The target is a DUF1284 domain-containing protein from Ferroglobus.

Target sequence: MSKLRGHHLICLNFFKGEGYSEEFVEAVRKAVSSEKVVVVSGGDDVCEKCPSWENGCKSYGEDYIRRIDELALSLLGIKEGEEVSWKEIRDRLKGAMKTWRREVCSECEWLKVCRETEIWKSV

Starting binder sequence: NRKERFRRVLIFLHRQIHRMYRDNDYDEAYIRELIAMAERAIREGNKDAKFALRRLERLLEEVQ

The predicted pose of the binder on its target:
């Protein structure tokens, strides 16, 4: 069962084959193809495959990433340590997206990639 | 070693892409320089550099 930090519960719904390396893309595919994931704080199974990961996210700053993790969990009504299904996440996703788009996606370097997905258009 | 050198090139490329977005600092000549670096990395066997190349090509299209 893949371990995911809060913002990955939202953002990985919108990732289709893009990323930093083959290992990164495969970690994302493994996580999103599972029925359930375990919510963790800090680095997760996807972070471990990111070339910028060194005891924290070196690209965005780990403090920032932890803050958007907390925002994601709050918007989804999910707690650290929970096992959640992608069905449960998807059911709550539309309610989260107004705030998430405004606070996170608006300045995100991946916005154009995410906006091209069908699920982005439906939530 | 070779594996570590490959990894450092990938880290560098993705950090430059991130910095350009963060700082709104889009220089077409620099983007093309990074594209050349990614292409050289691929020729040297650093296959994961293709991910950085795709991001750089997308960025180049945005600033043209």
């Amino acid at each position: 069962m893949s371990k995911l930090r809060g913002h990955h519960l939202i953002c990985l719904n919108f990732f289709k084959g893009e990323g930093y390396s083959e290992e990164f893309v495969e970690a994302v595919r493994k996580a999103v193809s599972s029925e359930k994931v375990v919510v963790v704080s800090g680095g997760d199974d996807v972070c471990e495959k990111c070339p910028s990961w060194e005891n924290g996210c070196k690209s965005y700053g780990e403090d920032y990433i932890r803050r958007i993790d907390e925002l994601a969990l709050s918007l989804l009504g999910i707690k650290e340590g929970e096992e959640v299904s992608w069905k449960e996440i998807r059911d709550r996703l539309k309610g989260a997206m107004k705030t998430w788009r405004r606070e996170v996606c608006s300045e995100c370097e991946w916005l154009k990639v995410c906006r091209e997905t069908e699920i982005w258009k439906s939530v | 070693n070779r594996k570590e050198r490959f990894r450092r090139v990938l880290i560098f490329l993705h950090r430059q892409i991130h910095r350009m977005y963060r700082d709104n600092d889009y220089d077409e000549a620099y983007i093309r320089e990074l594209i050349a670096m990614a292409e050289r990395a691929i020729r040297e066997g650093n296959k994961d550099a293709k991910f950085a190349l795709r991001r750089l090509e997308r960025l180049l299209e945005e600033v043209q």

All structures here are modelled, so every effect on binding is a prediction rather than a measurement.

## Variant 1

p.Asn1Ser/p.Asp23Glu/p.Phe51Tyr ranks about level with the starting design, which remains the reference. Binder positions 1 and 23 make no lasting contact with the target. In helix 3, Tyr51 covers the same target patch as phenylalanine (Gly19 to Glu22, plus Val25), and its hydroxyl adds a hydrogen bond to Glu22, without evident benefit here.

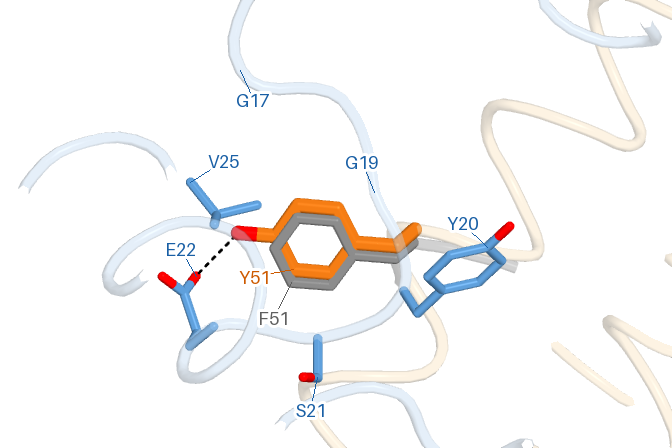
p.Phe51Tyr beside target Gly19 to Glu22 and Val25, with the old side chain gray, the new one orange and the target blue. In every panel, a dashed line is a polar contact in that particular model; only those that persist from model to model count as bonds in the text.

## Variant 2

p.His14Asn/p.Tyr26Lys/p.Phe51Tyr ranks better and becomes the reference. In helix 1, the smaller Asn14 gives up histidine's contacts with target Tyr20 and hydrogen-bonds to Ser52. Tyr51 again bonds to target Glu22, while loop position 26 stays off the interface. Binder Arg7 gains hydrogen bonds to the target backbone at Pro51 and Trp53, although binder His18 and Lys50 lose polar contacts. A reseating of helix 1 may explain the gain, but no substitution is isolated.

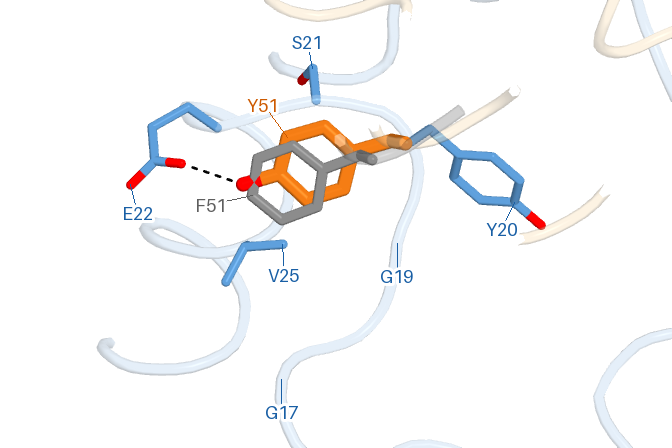
p.Phe51Tyr against target Gly19 to Glu22 and Val25.

## Variant 3

p.Tyr51His/p.Arg54Asp/p.Arg55Met ranks far worse, and the complex cannot be modelled reliably. In the reference, binder Arg55 lies against target Tyr20 and Trp110 and pairs with Glu109, a salt bridge that methionine cannot form. Histidine also shrinks the ring at 51, and Asp54 may bring negative charge near target Glu18.

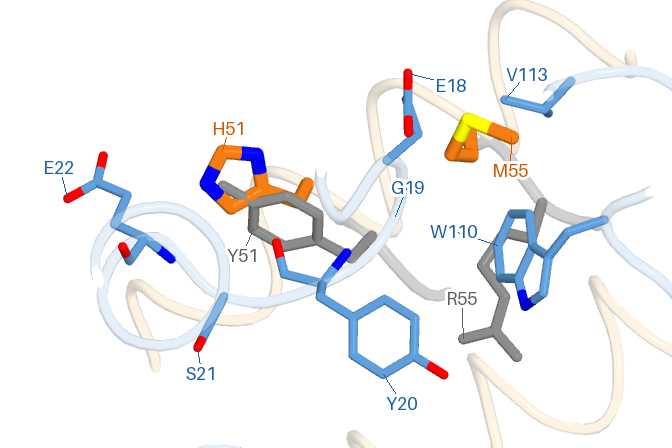
p.Tyr51His/p.Arg55Met near target Glu18 to Glu22 and Trp110.

## Variant 4

With p.Leu10Arg/p.Asp48Leu/p.Arg54Met, the binder ranks far worse and has no dependable placement. Binder Leu10 had offered a nonpolar surface to target Pro51, while Asp48 had touched target Ser21 and hydrogen-bonded to the Glu22 backbone. Charging the first site and making the second nonpolar plausibly mismatches both.

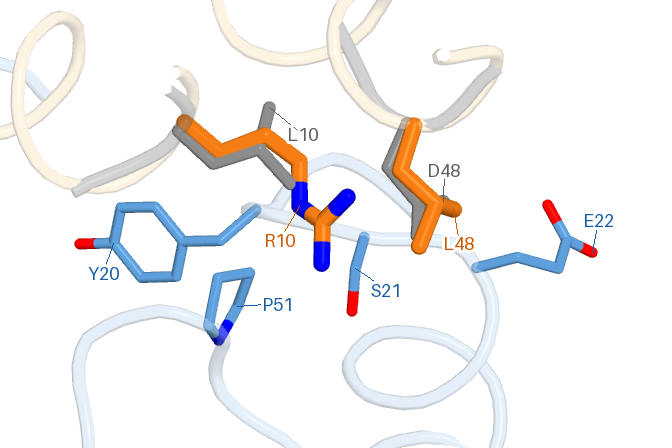
p.Asp48Leu/p.Leu10Arg, overlaid on the reference pose, near target Ser21, Glu22 and Pro51.

## Variant 5

p.Arg7Trp/p.His18Leu/p.Glu62Tyr ranks far worse, leaving the binding mode uncertain. The substitutions remove the side chains behind salt bridges at opposite ends of the interface: binder Arg7 with target Glu54, and binder Glu62 with target Lys112. Tryptophan is also unlikely to reproduce arginine's backbone bonds, and leucine replaces a polar ring beside target Ser59 and Tyr60.

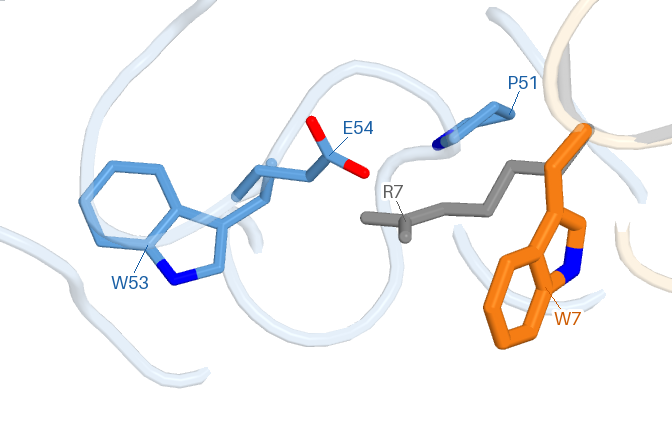
p.Arg7Trp, overlaid on the reference pose, beside target Pro51, Trp53 and Glu54.

## Variant 6

The combination p.Arg8Glu/p.Ile11Phe/p.Arg58Pro ranks far worse. Phe11 meets target Ser52 and Lys58 more fully than isoleucine does, but binder positions 8 and 58 lose their salt bridges to target Glu54 and Glu18. Asn14 also loses its bond to target Ser52. Proline, lacking a backbone amide hydrogen, may additionally distort helix 3.

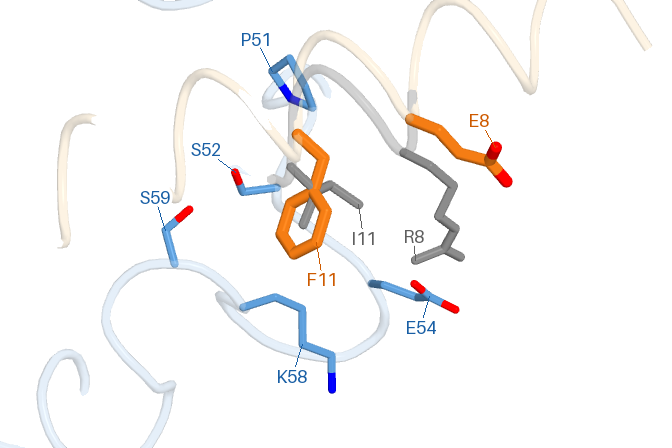
p.Ile11Phe/p.Arg8Glu near target Ser52, Glu54 and Lys58.

## Variant 7

p.Arg8Leu/p.Arg15Met/p.Asp48Glu ranks worse. Leu8 cannot pair with target Glu54, and Met15 trades arginine's hydrogen bond to the target Lys58 backbone for contact with Ser59. Glu48 keeps the bond to the target Glu22 backbone, but its longer side chain approaches that residue's carboxylate, where repulsion is likely.

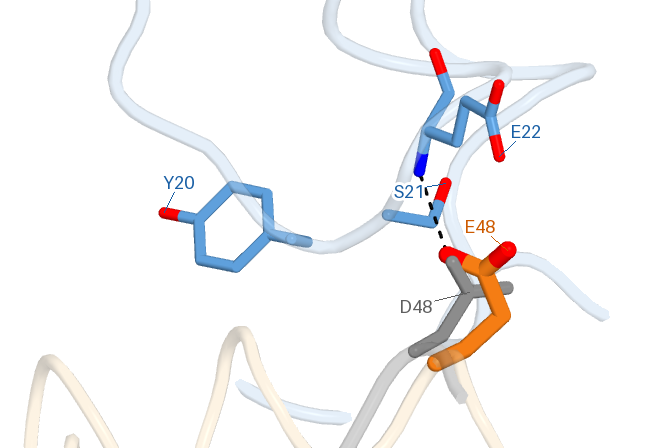
p.Asp48Glu beside target Tyr20, Ser21 and Glu22.

## Variant 8

p.Ile17Leu/p.His18Arg/p.Arg55Phe ranks far worse. Phe55 rests against target Trp110 and Val113 but forfeits the Glu109 salt bridge and the Tyr20 contact. Leu17 loses a faint contact with target Glu109, while Arg18 keeps histidine's neighbours. Despite new salt bridges elsewhere, the result suggests that an aromatic ring does not replace the charge at 55.

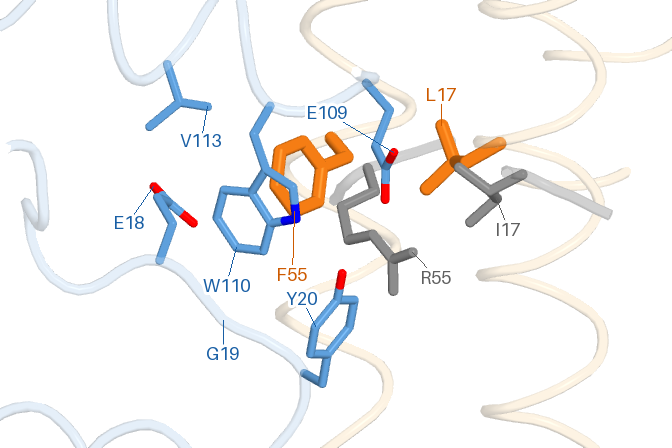
p.Arg55Phe/p.Ile17Leu near target Tyr20, Glu109, Trp110 and Val113.

## Variant 9

For p.Arg7Val/p.Tyr21Asp/p.Arg58Lys, the design ranks far worse and no credible complex emerges. Valine's side chain can make none of Arg7's polar contacts with target Pro51, Trp53 and Glu54. Asp21 puts an acid where the binder's tyrosine lay against target Glu109. Lys58 preserves the charge that paired with target Glu18, making it the mildest change chemically.

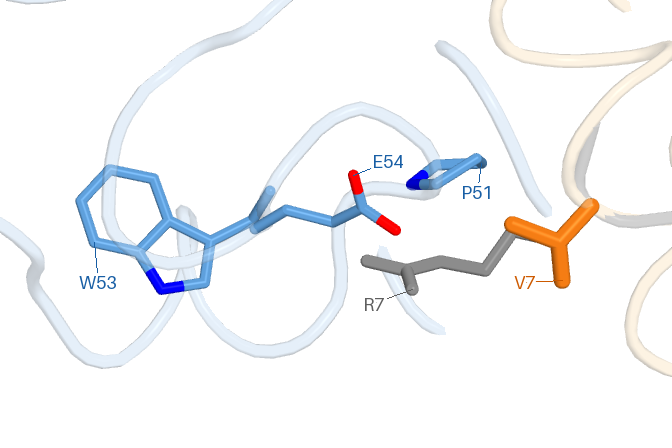
p.Arg7Val, overlaid on the reference pose, beside target Pro51, Trp53 and Glu54.

## Variant 10

p.Asn14His/p.His18Arg/p.Tyr51Phe ranks worse. Restoring the starting residues at 14 and 51 removes the hydrogen bonds to target Ser52 and Glu22. Arg18 gains a salt bridge to target Glu109, but binder Arg7 and Arg8 lose links to target Trp53 and Glu54, respectively, which may offset it.

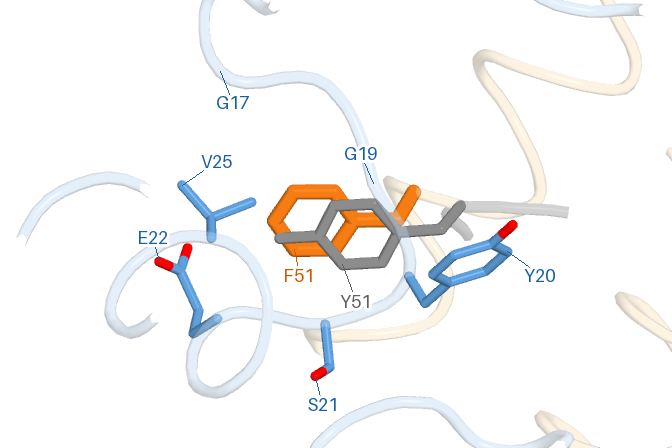
p.Tyr51Phe against target Gly19 to Glu22 and Val25.

## Variant 11

The set p.Asn14Gln/p.Glu33Lys/p.Tyr51Phe ranks far worse. The longer Gln14 retains the bond to target Ser52 and also reaches Tyr20 and Ser59. Phe51 loses the hydroxyl bond to target Glu22, and position 33, in helix 2, stays clear of the target. These contacts do not explain so large a drop.

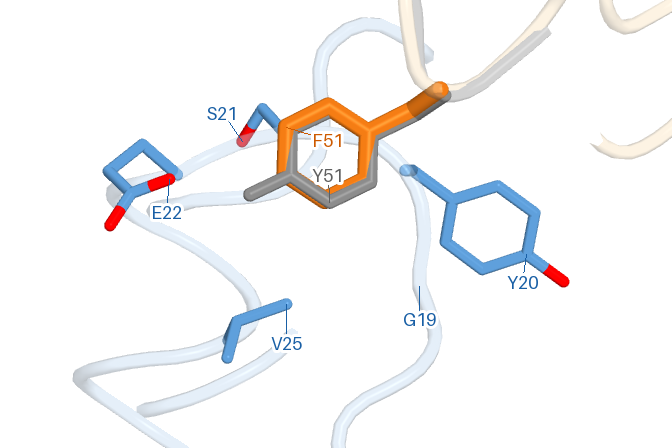
p.Tyr51Phe beside target Gly19 to Glu22 and Val25.

## Variant 12

p.Leu10Phe/p.Arg15Gln/p.Tyr21Asn ranks far worse. Phe10 extends from target Pro51 to Ser21, and Asn21 still touches target Glu109, but Gln15 no longer holds target Lys58. Binder Arg7 also loses its hydrogen bonds to the target backbone, perhaps because the bulkier ring at 10 displaces this end of helix 1.

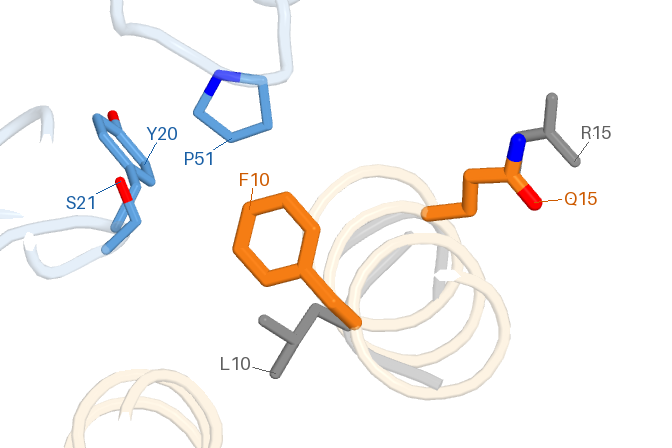
p.Leu10Phe/p.Arg15Gln near target Tyr20, Ser21 and Pro51, with the old binder overlaid on the new pose.

## Variant 13

Carrying p.Glu4His/p.Tyr21Glu/p.Arg58Met, the binder ranks far worse and cannot be positioned with confidence. His4 might be expected to relieve repulsion with target Glu54. However, Glu21 introduces negative charge at a site facing target Glu109, and Met58 cannot form the salt bridge to target Glu18, so the overall charge match probably deteriorates.

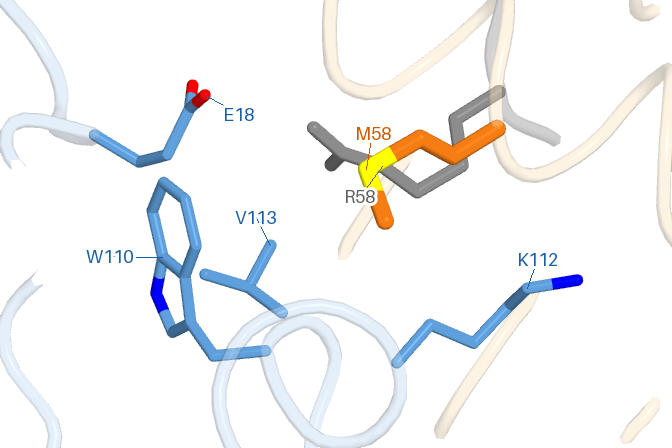
p.Arg58Met near target Glu18, Trp110, Lys112 and Val113.

## Variant 14

p.Phe6His/p.Arg43Ala/p.Leu59Ala ranks better and is carried forward as the reference. These positions, one in each helix, make no sustained target contact before or after substitution. Elsewhere, binder Ile17 settles against target Glu109 and binder Tyr21 extends to target Cys108. The benefit is presumably indirect, perhaps through a small adjustment of the helical bundle.

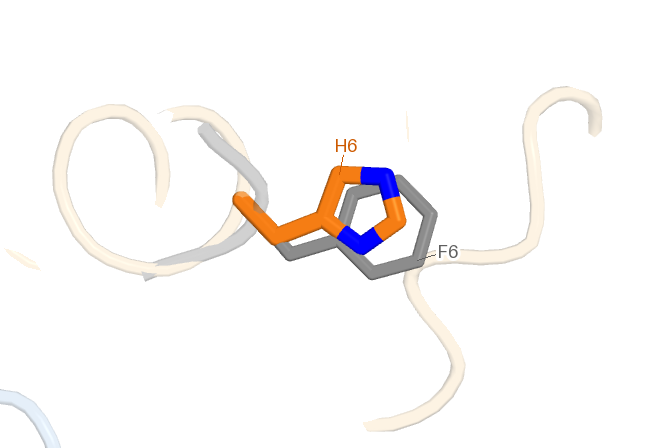
p.Phe6His, with no target residue close enough to be drawn.

## Variant 15

p.Ile11Trp/p.Ile17Leu/p.Tyr51Phe ranks worse than this new reference. Trp11 turns glancing contacts with target Ser52, Glu54 and Lys58 into fuller ones, but binder Arg7 loses its backbone bonds, possibly through crowding. Leu17 only grazes target Glu109, and Phe51 lacks the bond to target Glu22.

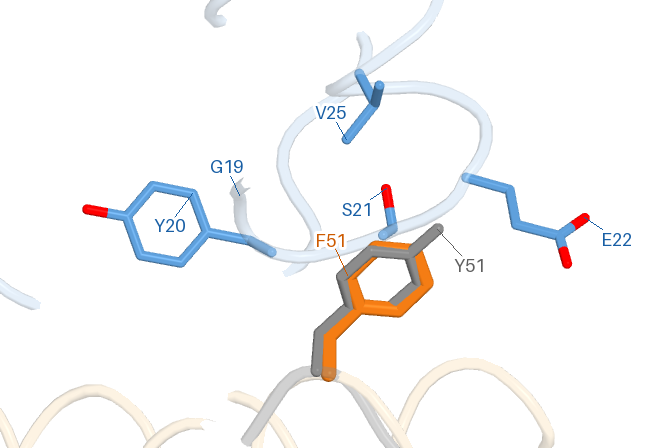
p.Tyr51Phe over target Gly19 to Glu22 and Val25.

## Variant 16

With p.Leu10Ile/p.Asn14Tyr/p.Arg22Tyr, the design ranks far worse. Ile10 keeps contact with target Pro51, and position 22 loses only a marginal one with target Glu107. Tyr14 abandons target Ser52 for Tyr20 and the Gly19 backbone. Binder His18 regains hydrogen bonds while Arg7 loses its own, suggesting that helix 1 slips back toward its starting arrangement.

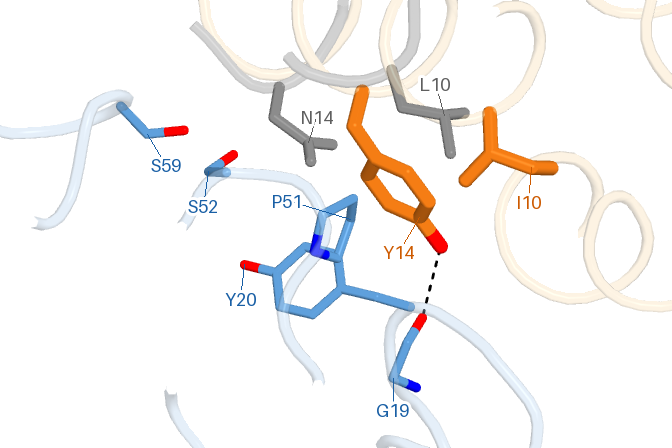
p.Asn14Tyr/p.Leu10Ile among target Gly19, Tyr20, Pro51 and Ser52.

## Variant 17

p.Ile11Val/p.Ile17Arg/p.His18Phe ranks far worse, with no trustworthy model of the complex. Binder Ile17 and His18 had rested against target Glu109 and Tyr60, respectively. Although arginine could complement the glutamate, it and phenylalanine may be too large here. Val11 only trims a peripheral side chain.

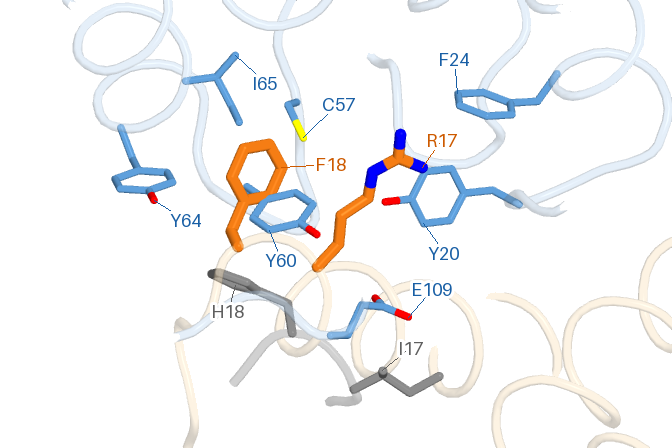
p.Ile17Arg/p.His18Phe, overlaid on the reference pose, near target Tyr20, Tyr60 and Glu109.

## Variant 18

p.Asn14Gln/p.His18Arg/p.Tyr51Phe also ranks far worse, though the contacts change too little to account for it. Gln14 keeps target Ser52 and adds Tyr20, Arg18 stays against target Tyr60, and Phe51 loses the bond to target Glu22. As in variant 11, glutamine at 14 and phenylalanine at 51 fare poorly together.

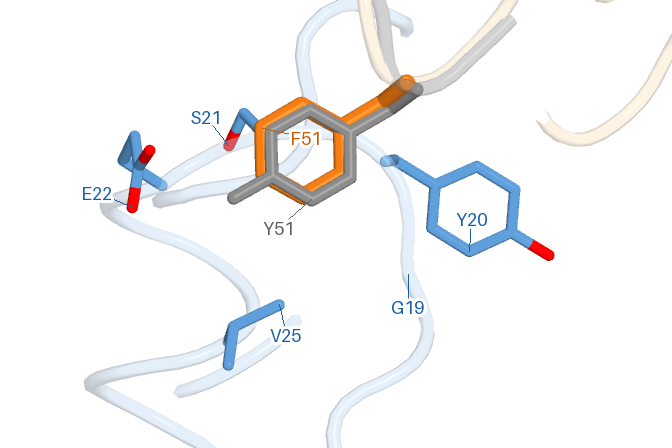
p.Tyr51Phe next to target Gly19 to Glu22 and Val25.

## Variant 19

The substitutions p.Leu10Phe/p.His18Phe/p.Tyr21Ala rank far worse. Phe10 spreads onto target Tyr20 and Ser21, and Phe18 adds target Ser59, but Ala21 relinquishes target Cys108 and scarcely reaches Glu109. Binder Arg7 loses its backbone bonds, as in variant 12, which also carries Phe10.

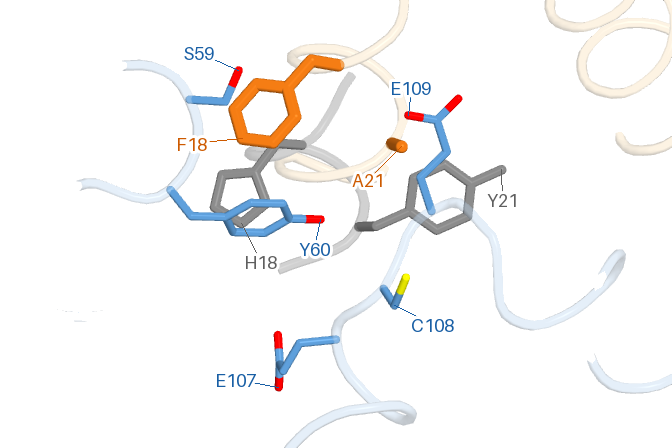
p.His18Phe/p.Tyr21Ala near target Ser59, Tyr60, Cys108 and Glu109.

## Final design and target preferences

Variant 14 is the best design overall. It carries p.Phe6His/p.His14Asn/p.Tyr26Lys/p.Arg43Ala/p.Phe51Tyr/p.Leu59Ala, ranks far better than the starting binder and has a confidently predicted interface.

Final binder sequence: NRKERHRRVLIFLNRQIHRMYRDNDKDEAYIRELIAMAERAIAEGNKDAKYALRRLERALEEVQ

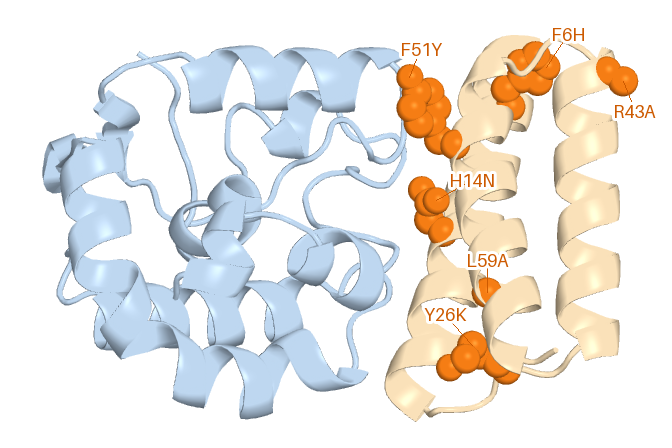
The final complex, with the target pale blue, the binder pale orange and side chains that differ from the start as orange spheres.

Because substitutions are always combined, the preferences at individual positions are inferences. The predictions favor arginines at binder positions 7 and 8 for target Glu54, at 55 for Glu109 and at 58 for Glu18. Arg7 and Arg15 also hydrogen-bond to the target backbone. Elsewhere on helix 1, the favored residues are leucine at 10 against target Pro51, a short polar asparagine at 14 for Ser52, histidine at 18 against Tyr60, and Ile17 and Tyr21 beside Glu109. On helix 3, they are a short aspartate at 48 near the target Glu22 backbone and tyrosine at 51 across Gly19 to Glu22 and Val25, with Lys50 and Glu62 facing target Glu22 and Lys112.

The predictions disfavor removing these arginines, placing an acid at 21, and enlarging positions 10, 11 or 14, where added contact often coincides with loss of Arg7's backbone bonds. Positions away from the interface remain worth varying, since they too can improve predicted binding.